Q: What is the starting design, and how does it sit on its target?

A: It is a 93-residue helical minibinder for a DUF4274 domain-containing protein from Bacteroidota, and the modelling cannot place it on that target with confidence. All the structures here are computed, so every effect on binding is a prediction, not a measurement.

Q: These are the sequences I have.

Target: MEEKEIEKIAVNKIIEFAKTQPGKVWHQMMMDWNWDNYMSFIHWLIENPNTDKATILMIYWKSNPGTDFSGKTLLEENYSKGYYSQQLFAFDPENDEGDDWTAYVSVESKKRIPPMMFQKFPGENVPYPEKFIEGMPENLFAEIENLYD

Starting binder: GYILEVLSKRRDRILNRALMQRNPKSSLELIVFIVARAYKKSGGKVSLEDVAEDLKDFADDLLEAAEEKGYLEKQMKKVRALVEEIYKYADKI

Co-folded model of the target and the binder:
């Protein structure tokens, strides 16, 4: 089985898991996410109007908006037009548990980032997930790793 | 040994995770998963003492790789925190 086909199966398993979970768990998945992996799931979140604004903002900054990461334009458009109506979770891109994600973007690139993306959100401080590996529960992660055996 | 070889194939993946994580215990969880699977597949041919030594060697290799890559000081701080957690884990098994 080709790696691309295995990746499609893996992403489908991730999406099916996410559909059974509240938006807080989606936020937790992004807190622990490996940003080299399964970009189709990230796209699923960007395309979903129910994804919390704080989760979207986290995706934006952790994907490195100094680059043209896949989904950046759609995310900015959706964000600016109010596509994501829910805002329950706290997130500060300049202080995410001590990390300043804006510091990885050059001063020049920051000039091209919409000012609204520097917003800080109050709300629930979502706890870092326990027993997750690379943004997934251990059992789901193991199931997916088995596909590549 | 065997565990070191398995971990070394995933070194860059482990480094990238460490840079994106504040909590080094979360970064350690990937390492523990990889080691547990490899240890089980060894069928008892690898002792826990061998695992512990390979983990420490791997931690040293992570630090050396990060230095060679020229990571920023705040990135190096994350790698050193992970290295410390690996040593703690290896001493407990």
């Amino acid at each position: 089985m080709e790696e691309k086909e295995i990746e499609k199966i893996a992403v489908n398993k991730i999406i099916e898991f996410a559909k059974t979970q509240p938006g807080k768990v989606w936020h937790q998945m992004m807190m622990d996410w490996n940003w080299d992996n399964y970009m189709s799931f990230i796209h699923w979140l960007i395309e979903n109007p129910n994804t919390d604004k704080a989760t979207i903002l986290m995706i934006y900054w952790k994907s490195n908006p100094g680059t043209d990461f896949s989904g950046k334009t759609l995310l900015e458009e959706n964000y600016s037009k109010g596509y994501y109506s829910q805002q329950l979770f706290a997130f500060d891109p300049e202080n995410d548990e001590g990390d300043d994600w804006t510091a990885y973007v050059s001063v020049e690139s920051k000039k091209r980032i919409p000012p609204m993306m520097f917003q800080k959100f109050p709300g629930e401080n979502v706890p870092y997930p326990e027993k997750f590996i690379e943004g997934m529960p251990e059992n789901l992660f193991a199931e997916i790793e088995n596909l590549y055996d | 040994g065997y565990i070191l070889e398995v971990l070394s194939k995933r070194r860059d993946r482990i480094l990238n995770r460490a840079l994106m994580q504040r909590n080094p215990k979360s970064s350690l969880e990937l390492i523990v998963f990889i080691v547990a699977r490899a240890y089980k597949k060894s069928g008892g041919k690898v002792s826990l003492e061998d695992v512990a030594e390979d983990l420490k060697d791997f931690a040293d290799d992570l630090l050396e790789a990060a230095e060679e890559k020229g990571y920023l000081e705040k990135q190096m701080k994350k790698v050193r925190a992970l290295v410390e957690e690996i040593y703690k884990y290896a001493d407990k098994i």

Each mutant alters the incumbent, the best binder so far. E29P replaces Glu29 in helix 2, which has no reliable contacts to go by. Is it predicted to bind more or less avidly than the start?

A: More avidly, so it becomes the incumbent. Pro29 only grazes target Phe132 and Ile133. Proline may stiffen the early part of the helix, and removing a negative charge may suit this acidic target.

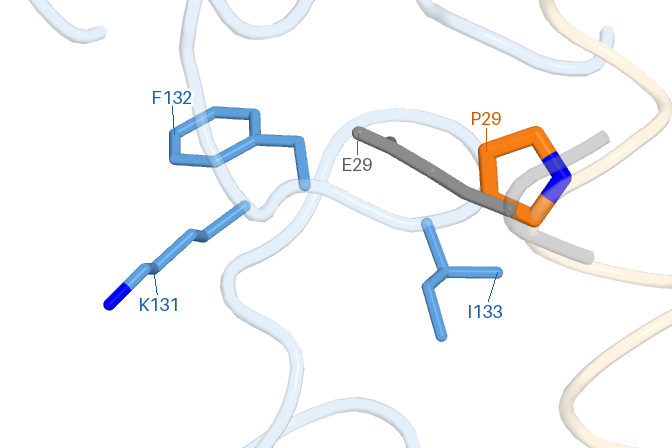
E29P near target Lys131, Phe132 and Ile133, with the old side chain gray, the new one orange and target residues blue. Here and below, any dashes link polar atoms that lie close in one sampled model; the text follows the consensus of the predictions, so the two can differ.

Q: Leu30, in helix 2, rests against target Ile133, Glu134 and Phe141. Can I order L30H without expecting to lose binding?

A: No, binding likely drops sharply. The mutant has no dependable pose. A flat, polar ring probably cannot match leucine's fit on this largely nonpolar patch.

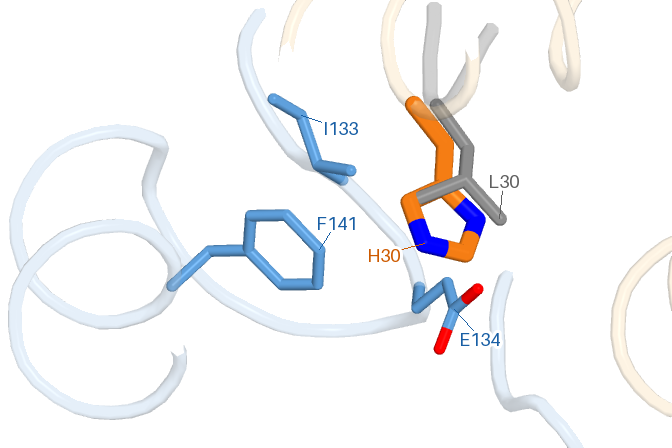
L30H beside target Ile133, Glu134 and Phe141.

Q: Ala52, in helix 3, makes no lasting contact with the target. What is the expected outcome of A52V?

A: Probably unchanged binding, and the incumbent stays. Val52 also keeps clear of the target, which would explain why the extra bulk matters little.

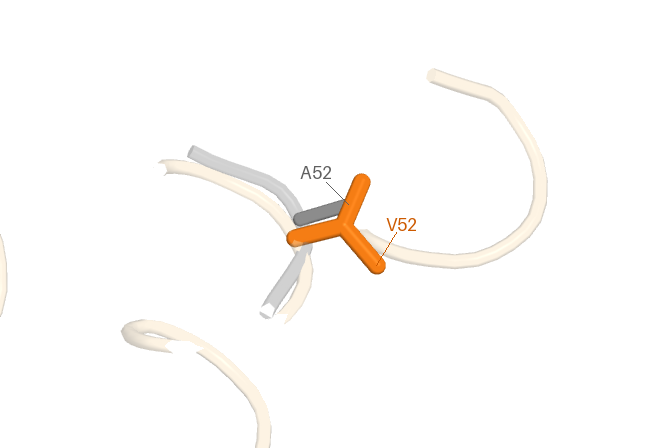
A52V, with no target residue near enough to be drawn.

Q: In R10G/F33L, helix 1 gives up Arg10, which forms a salt bridge with target Glu145, and helix 2 gives up Phe33, which lies against target Ile133, Phe141, Ala142 and Glu145. Is this predicted to improve on the incumbent?

A: No, it is a large step backward, and the placement becomes uncertain. Glycine removes the charge and can loosen a helix, while leucine covers less surface than phenylalanine. Either or both could be responsible.

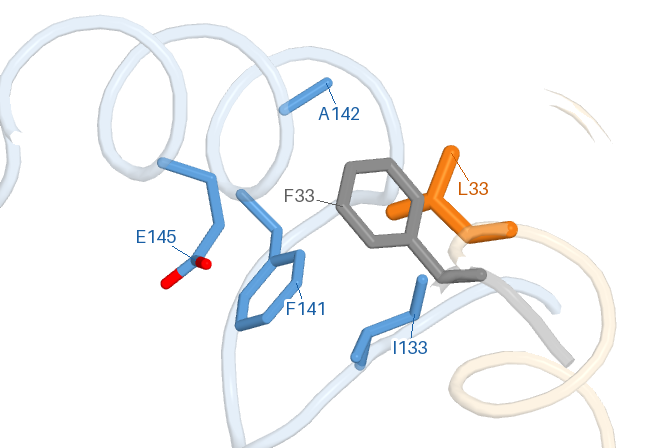
F33L beside target Ile133, Phe141, Ala142 and Glu145.

Q: Met20, in helix 1, nestles against target Trp35 and Lys62. Should M20A bind more or less avidly than the incumbent?

A: Less avidly, by prediction, and no clear pose emerges. Alanine is probably too short to fill the space that the flexible methionine occupies.

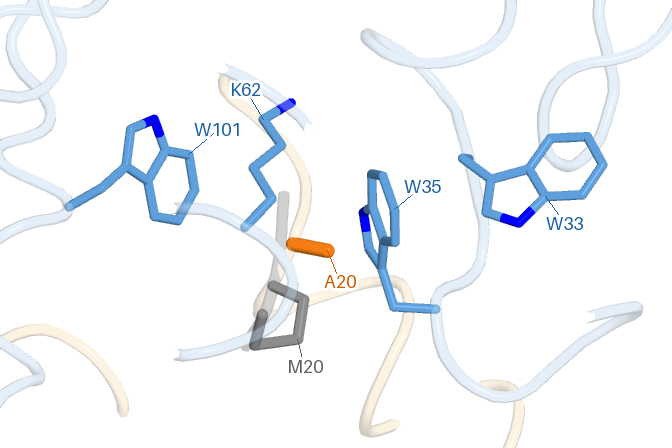
M20A near target Trp33, Trp35, Lys62 and Trp101.

Q: Arg17, in helix 1, forms a salt bridge with target Asp32, hydrogen-bonds to its backbone and leans on target Glu134. Ala52 sits off the interface. Can I order R17Y/A52V and expect to keep binding?

A: Yes, binding is predicted to improve greatly, and both mutations enter the incumbent. Tyr17 lies against target Asp32, Trp33, Asn34 and Glu134, with hydrogen bonds to Asp32 and the Glu134 backbone. Val52 still has no steady contact. Elsewhere, binder Pro29 takes over from Phe33 against target Ile133, and binder Gln75 meets target Tyr104. Since A52V alone was neutral, the tyrosine is the likely cause, offering a broad ring for packing while still making polar links.

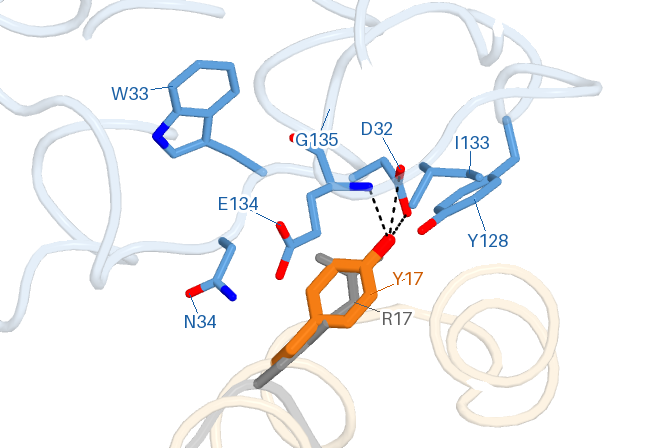
R17Y among target Asp32, Trp33, Asn34, Tyr128, Ile133, Glu134 and Gly135.

Q: Leu30 still covers target Ile133, Glu134 and Phe141. What is the expected outcome of L30G?

A: Probably much diminished binding. Gly30 scarcely reaches target Ile133, and binder Ser26 comes away from target Tyr128. Losing the side chain presumably leaves a hollow and may also weaken the helix.

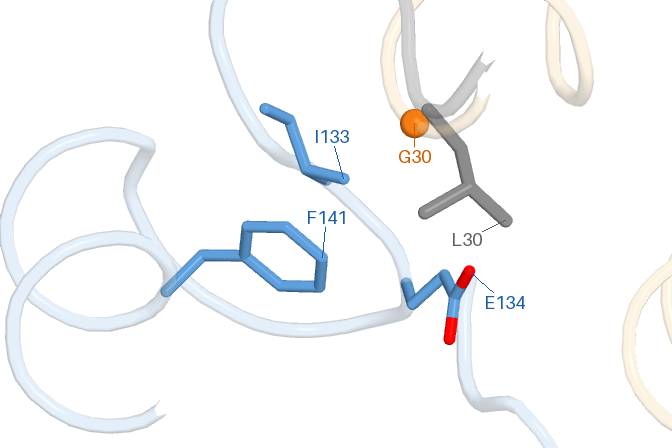
L30G beside target Ile133, Glu134 and Phe141.

Q: Arg13, in helix 1, hydrogen-bonds to target Asn37. Is R13Y predicted to be an improvement?

A: No, a large step backward. Tyr13 merely brushes target Asn34 and Asp36. Binder Phe33 regains target Ile133, but the salt bridge from binder Lys41 to target Asp149 breaks. This polar, acidic region seems to suit a long, positive side chain.

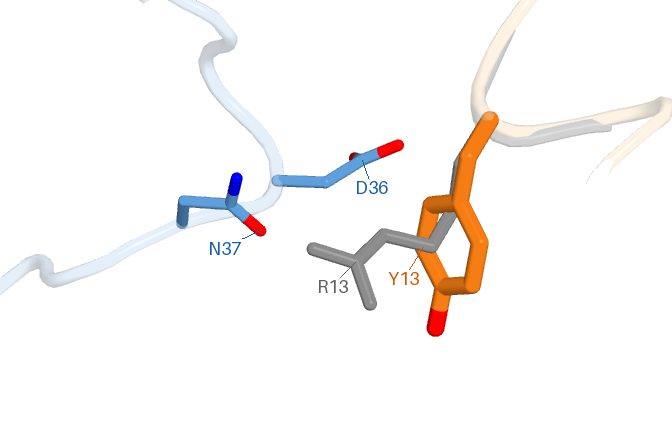
R13Y near target Asp36 and Asn37.

Q: Met20 now touches target Trp35, Lys62 and Trp101, and its backbone hydrogen-bonds to Lys62. Lys78, in helix 4, forms a salt bridge with target Asp99. Is M20W/K78N predicted to bind more or less avidly than the incumbent?

A: Less avidly. Trp20 trades methionine's contacts for target Tyr104, and Asn78 has no steady partner. Other contacts shift too, with binder Arg37 losing its hydrogen bond to the target Glu145 backbone. Tryptophan may be too bulky for methionine's niche, but the lost salt bridge could equally be the cause.

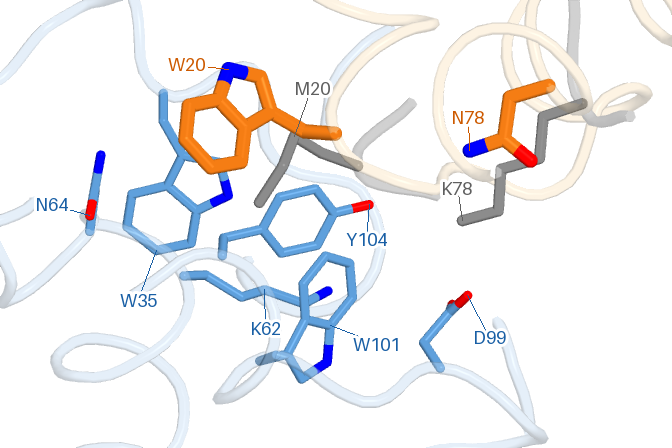
M20W/K78N with target Trp35, Lys62, Asn64, Asp99, Trp101 and Tyr104.

Q: L30K puts a positive charge where Leu30 meets target Ile133, Glu134 and Phe141. Can I order it without expecting to lose binding?

A: No, binding likely falls steeply, and the binder no longer settles in a convincing position. Any attraction to target Glu134 apparently fails to make up for leucine's nonpolar fit.

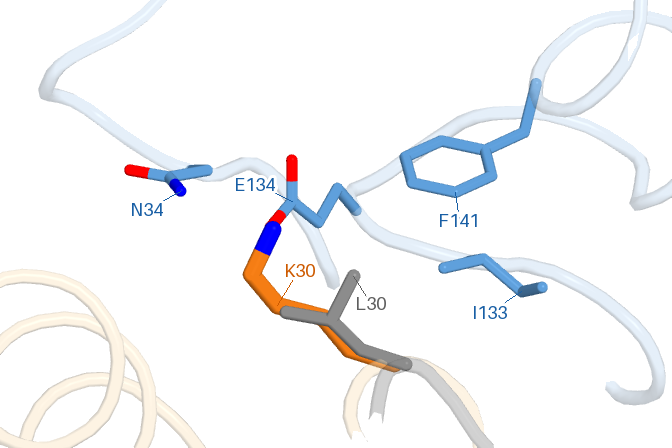
L30K near target Asn34, Ile133, Glu134 and Phe141.

Q: Tyr17 packs across target Asp32, Trp33, Asn34 and Glu134, hydrogen-bonding to Asp32 and the Glu134 backbone. Ser26, in helix 2, touches target Tyr128. What is the expected outcome of Y17F/S26P?

A: Probably much weaker binding. Phe17 keeps the packing but loses the hydrogen bonds, while Pro26 still touches target Tyr128. That suggests the tyrosine hydroxyl matters, although proline could also be disturbing the backbone, and the two effects cannot be separated.

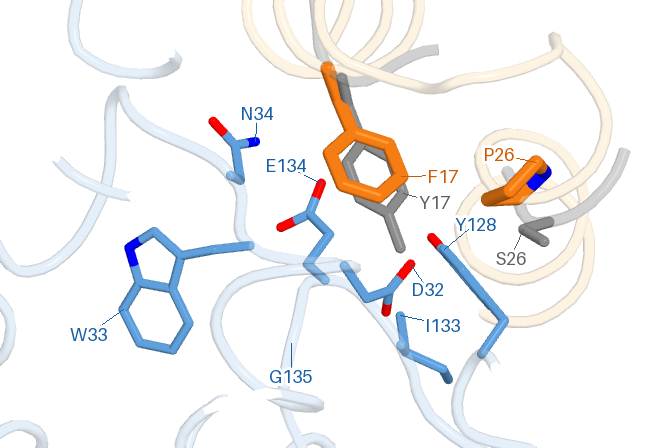
Y17F/S26P with target Asp32, Trp33, Asn34, Tyr128, Ile133, Glu134 and Gly135.

Q: S26W/L30H changes both Ser26, against target Tyr128, and Leu30, against target Ile133, Glu134 and Phe141. Is it predicted to improve on the incumbent?

A: No, it is a major setback. Trp26 stays on target Tyr128. His30 keeps Ile133 and gains a hydrogen bond to Glu134, but loses Phe141. L30H alone fared badly on an earlier incumbent, so it may be enough to explain this, leaving the tryptophan's effect unknown.

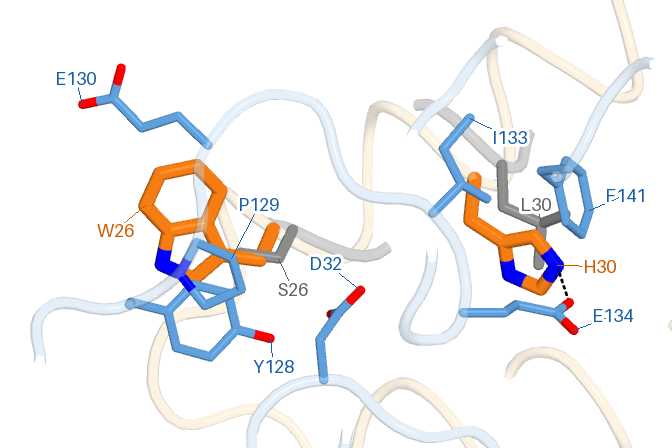
S26W/L30H with target Asp32, Tyr128, Pro129, Glu130, Ile133, Glu134 and Phe141.

Q: Gln21, in the loop after helix 1, hydrogen-bonds to target Tyr128. Should Q21R bind more or less avidly than the incumbent?

A: Far less avidly, according to the prediction. Arg21 keeps that bond, presses against Tyr128 and adds a salt bridge to target Asp32, while binder Ser26 loses its hold on Tyr128. The contacts hardly explain such a drop, though the larger side chain may crowd the loop.

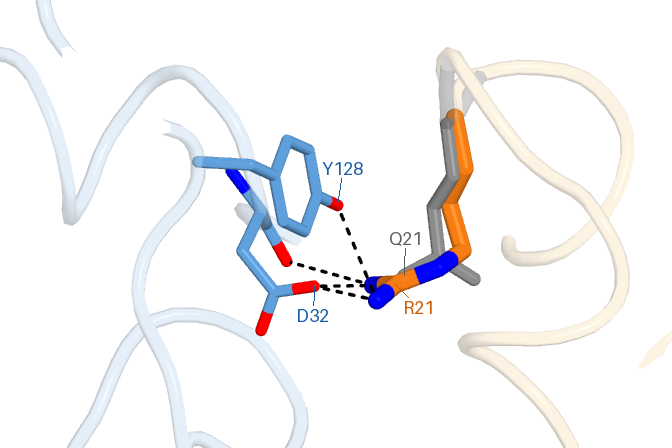
Q21R beside target Asp32 and Tyr128.

Q: Q21S shortens that same glutamine, the one bonded to target Tyr128. Can I order it and expect to keep binding?

A: Yes, binding is predicted to improve, and this becomes the incumbent. Ser21 only skims target Met31, Asp32 and Tyr128. However, binder Ser26 and the backbone of binder Arg22 now hydrogen-bond to Tyr128, and binder Asn16 bonds to target Asn34, though Arg22 loses some packing against target Glu97. A small residue may give its neighbours room to settle, which also fits the arginine result.

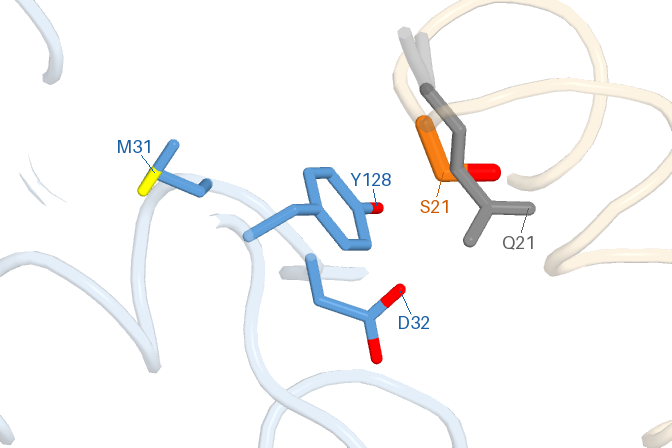
Q21S near target Met31, Asp32 and Tyr128.

Q: What is the expected outcome of L30M, which puts another nonpolar residue in place of Leu30 on target Ile133, Glu134 and Phe141?

A: Probably greatly diminished binding. Met30 touches the same residues. Binder Ser26 loses its hydrogen bond to target Tyr128, while binder Lys74 gains a salt bridge to target Asp99. These changes do not account well for so large a loss, but leucine's branched shape may matter as well as its nonpolar character.

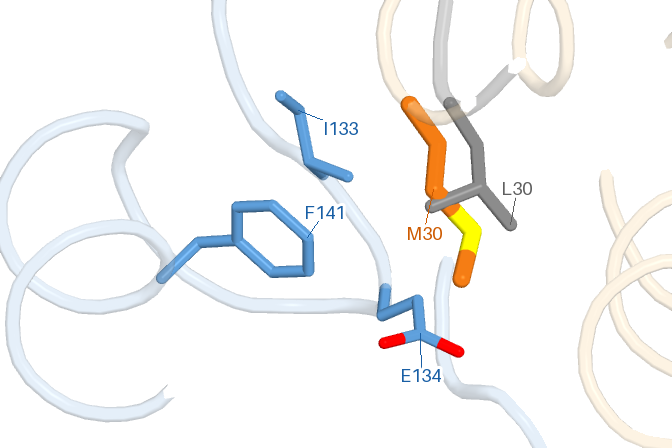
L30M beside target Ile133, Glu134 and Phe141.

Q: In helix 1, Asp12 lightly touches target Asp36. Arg13 now forms a salt bridge with target Glu134 and a hydrogen bond involving the backbone with target Asn34. Is D12N/R13L predicted to be an improvement?

A: No, a large step backward, with no trustworthy pose. Leucine cannot form the salt bridge, and R13Y also fared badly, so the missing arginine is the likelier cause. D12N is never tried alone, however.

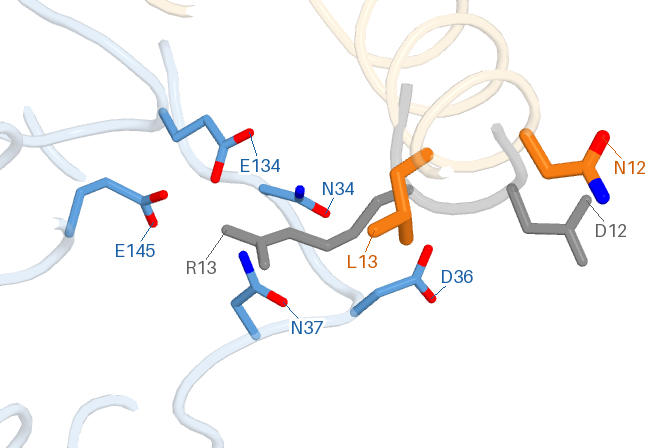
D12N/R13L with target Asn34, Asp36, Asn37, Glu134 and Glu145.

Q: Which design is best overall?

A: The one carrying R17Y/Q21S/E29P/A52V. It is predicted to bind far better than the start, and its modelled interface is a confident one.

Final binder: GYILEVLSKRRDRILNYALMSRNPKSSLPLIVFIVARAYKKSGGKVSLEDVVEDLKDFADDLLEAAEEKGYLEKQMKKVRALVEEIYKYADKI

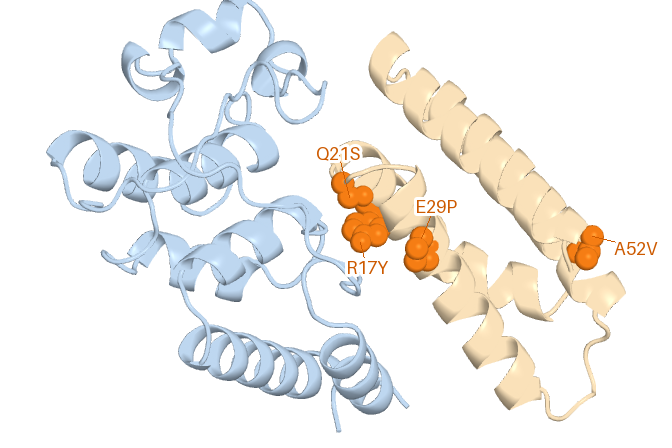
The final complex, with the target pale blue, the binder pale orange and the side chains that differ from the start as orange spheres.

Q: What does this target want from a binder?

A: The predictions favor a closely fitted core ringed by positive charges. On helix 1, they favor Tyr17, which packs and hydrogen-bonds between target Asp32 and Glu134, and the flexible, nonpolar Met20 against target Trp35, Lys62 and Trp101. On helix 2, they favor Leu30 on target Ile133, Glu134 and Phe141, where even methionine is a poor substitute. The aromatic Phe33 extends that patch, though it is only ever changed alongside another residue. A small side chain at binder position 21 and proline at 29 appear to help indirectly, while valine at 52 seems incidental.

Around the core, binder Arg10, Arg13, Arg22 and Lys78 pair with target Glu145, Glu134, Glu97 and Asp99 respectively, and binder Arg37 and Lys41 reach target Asp149. Of these, Arg13 has the most direct support. Binder Leu72 and Gln75 add packing against target Tyr104.

The predictions argue against replacing Leu30 or Arg13, shrinking Met20, or adding positive charge just because an acidic residue is near, as at binder position 21. More tentatively, they argue against a bulky ring at 20 and against removing the hydroxyl of Tyr17.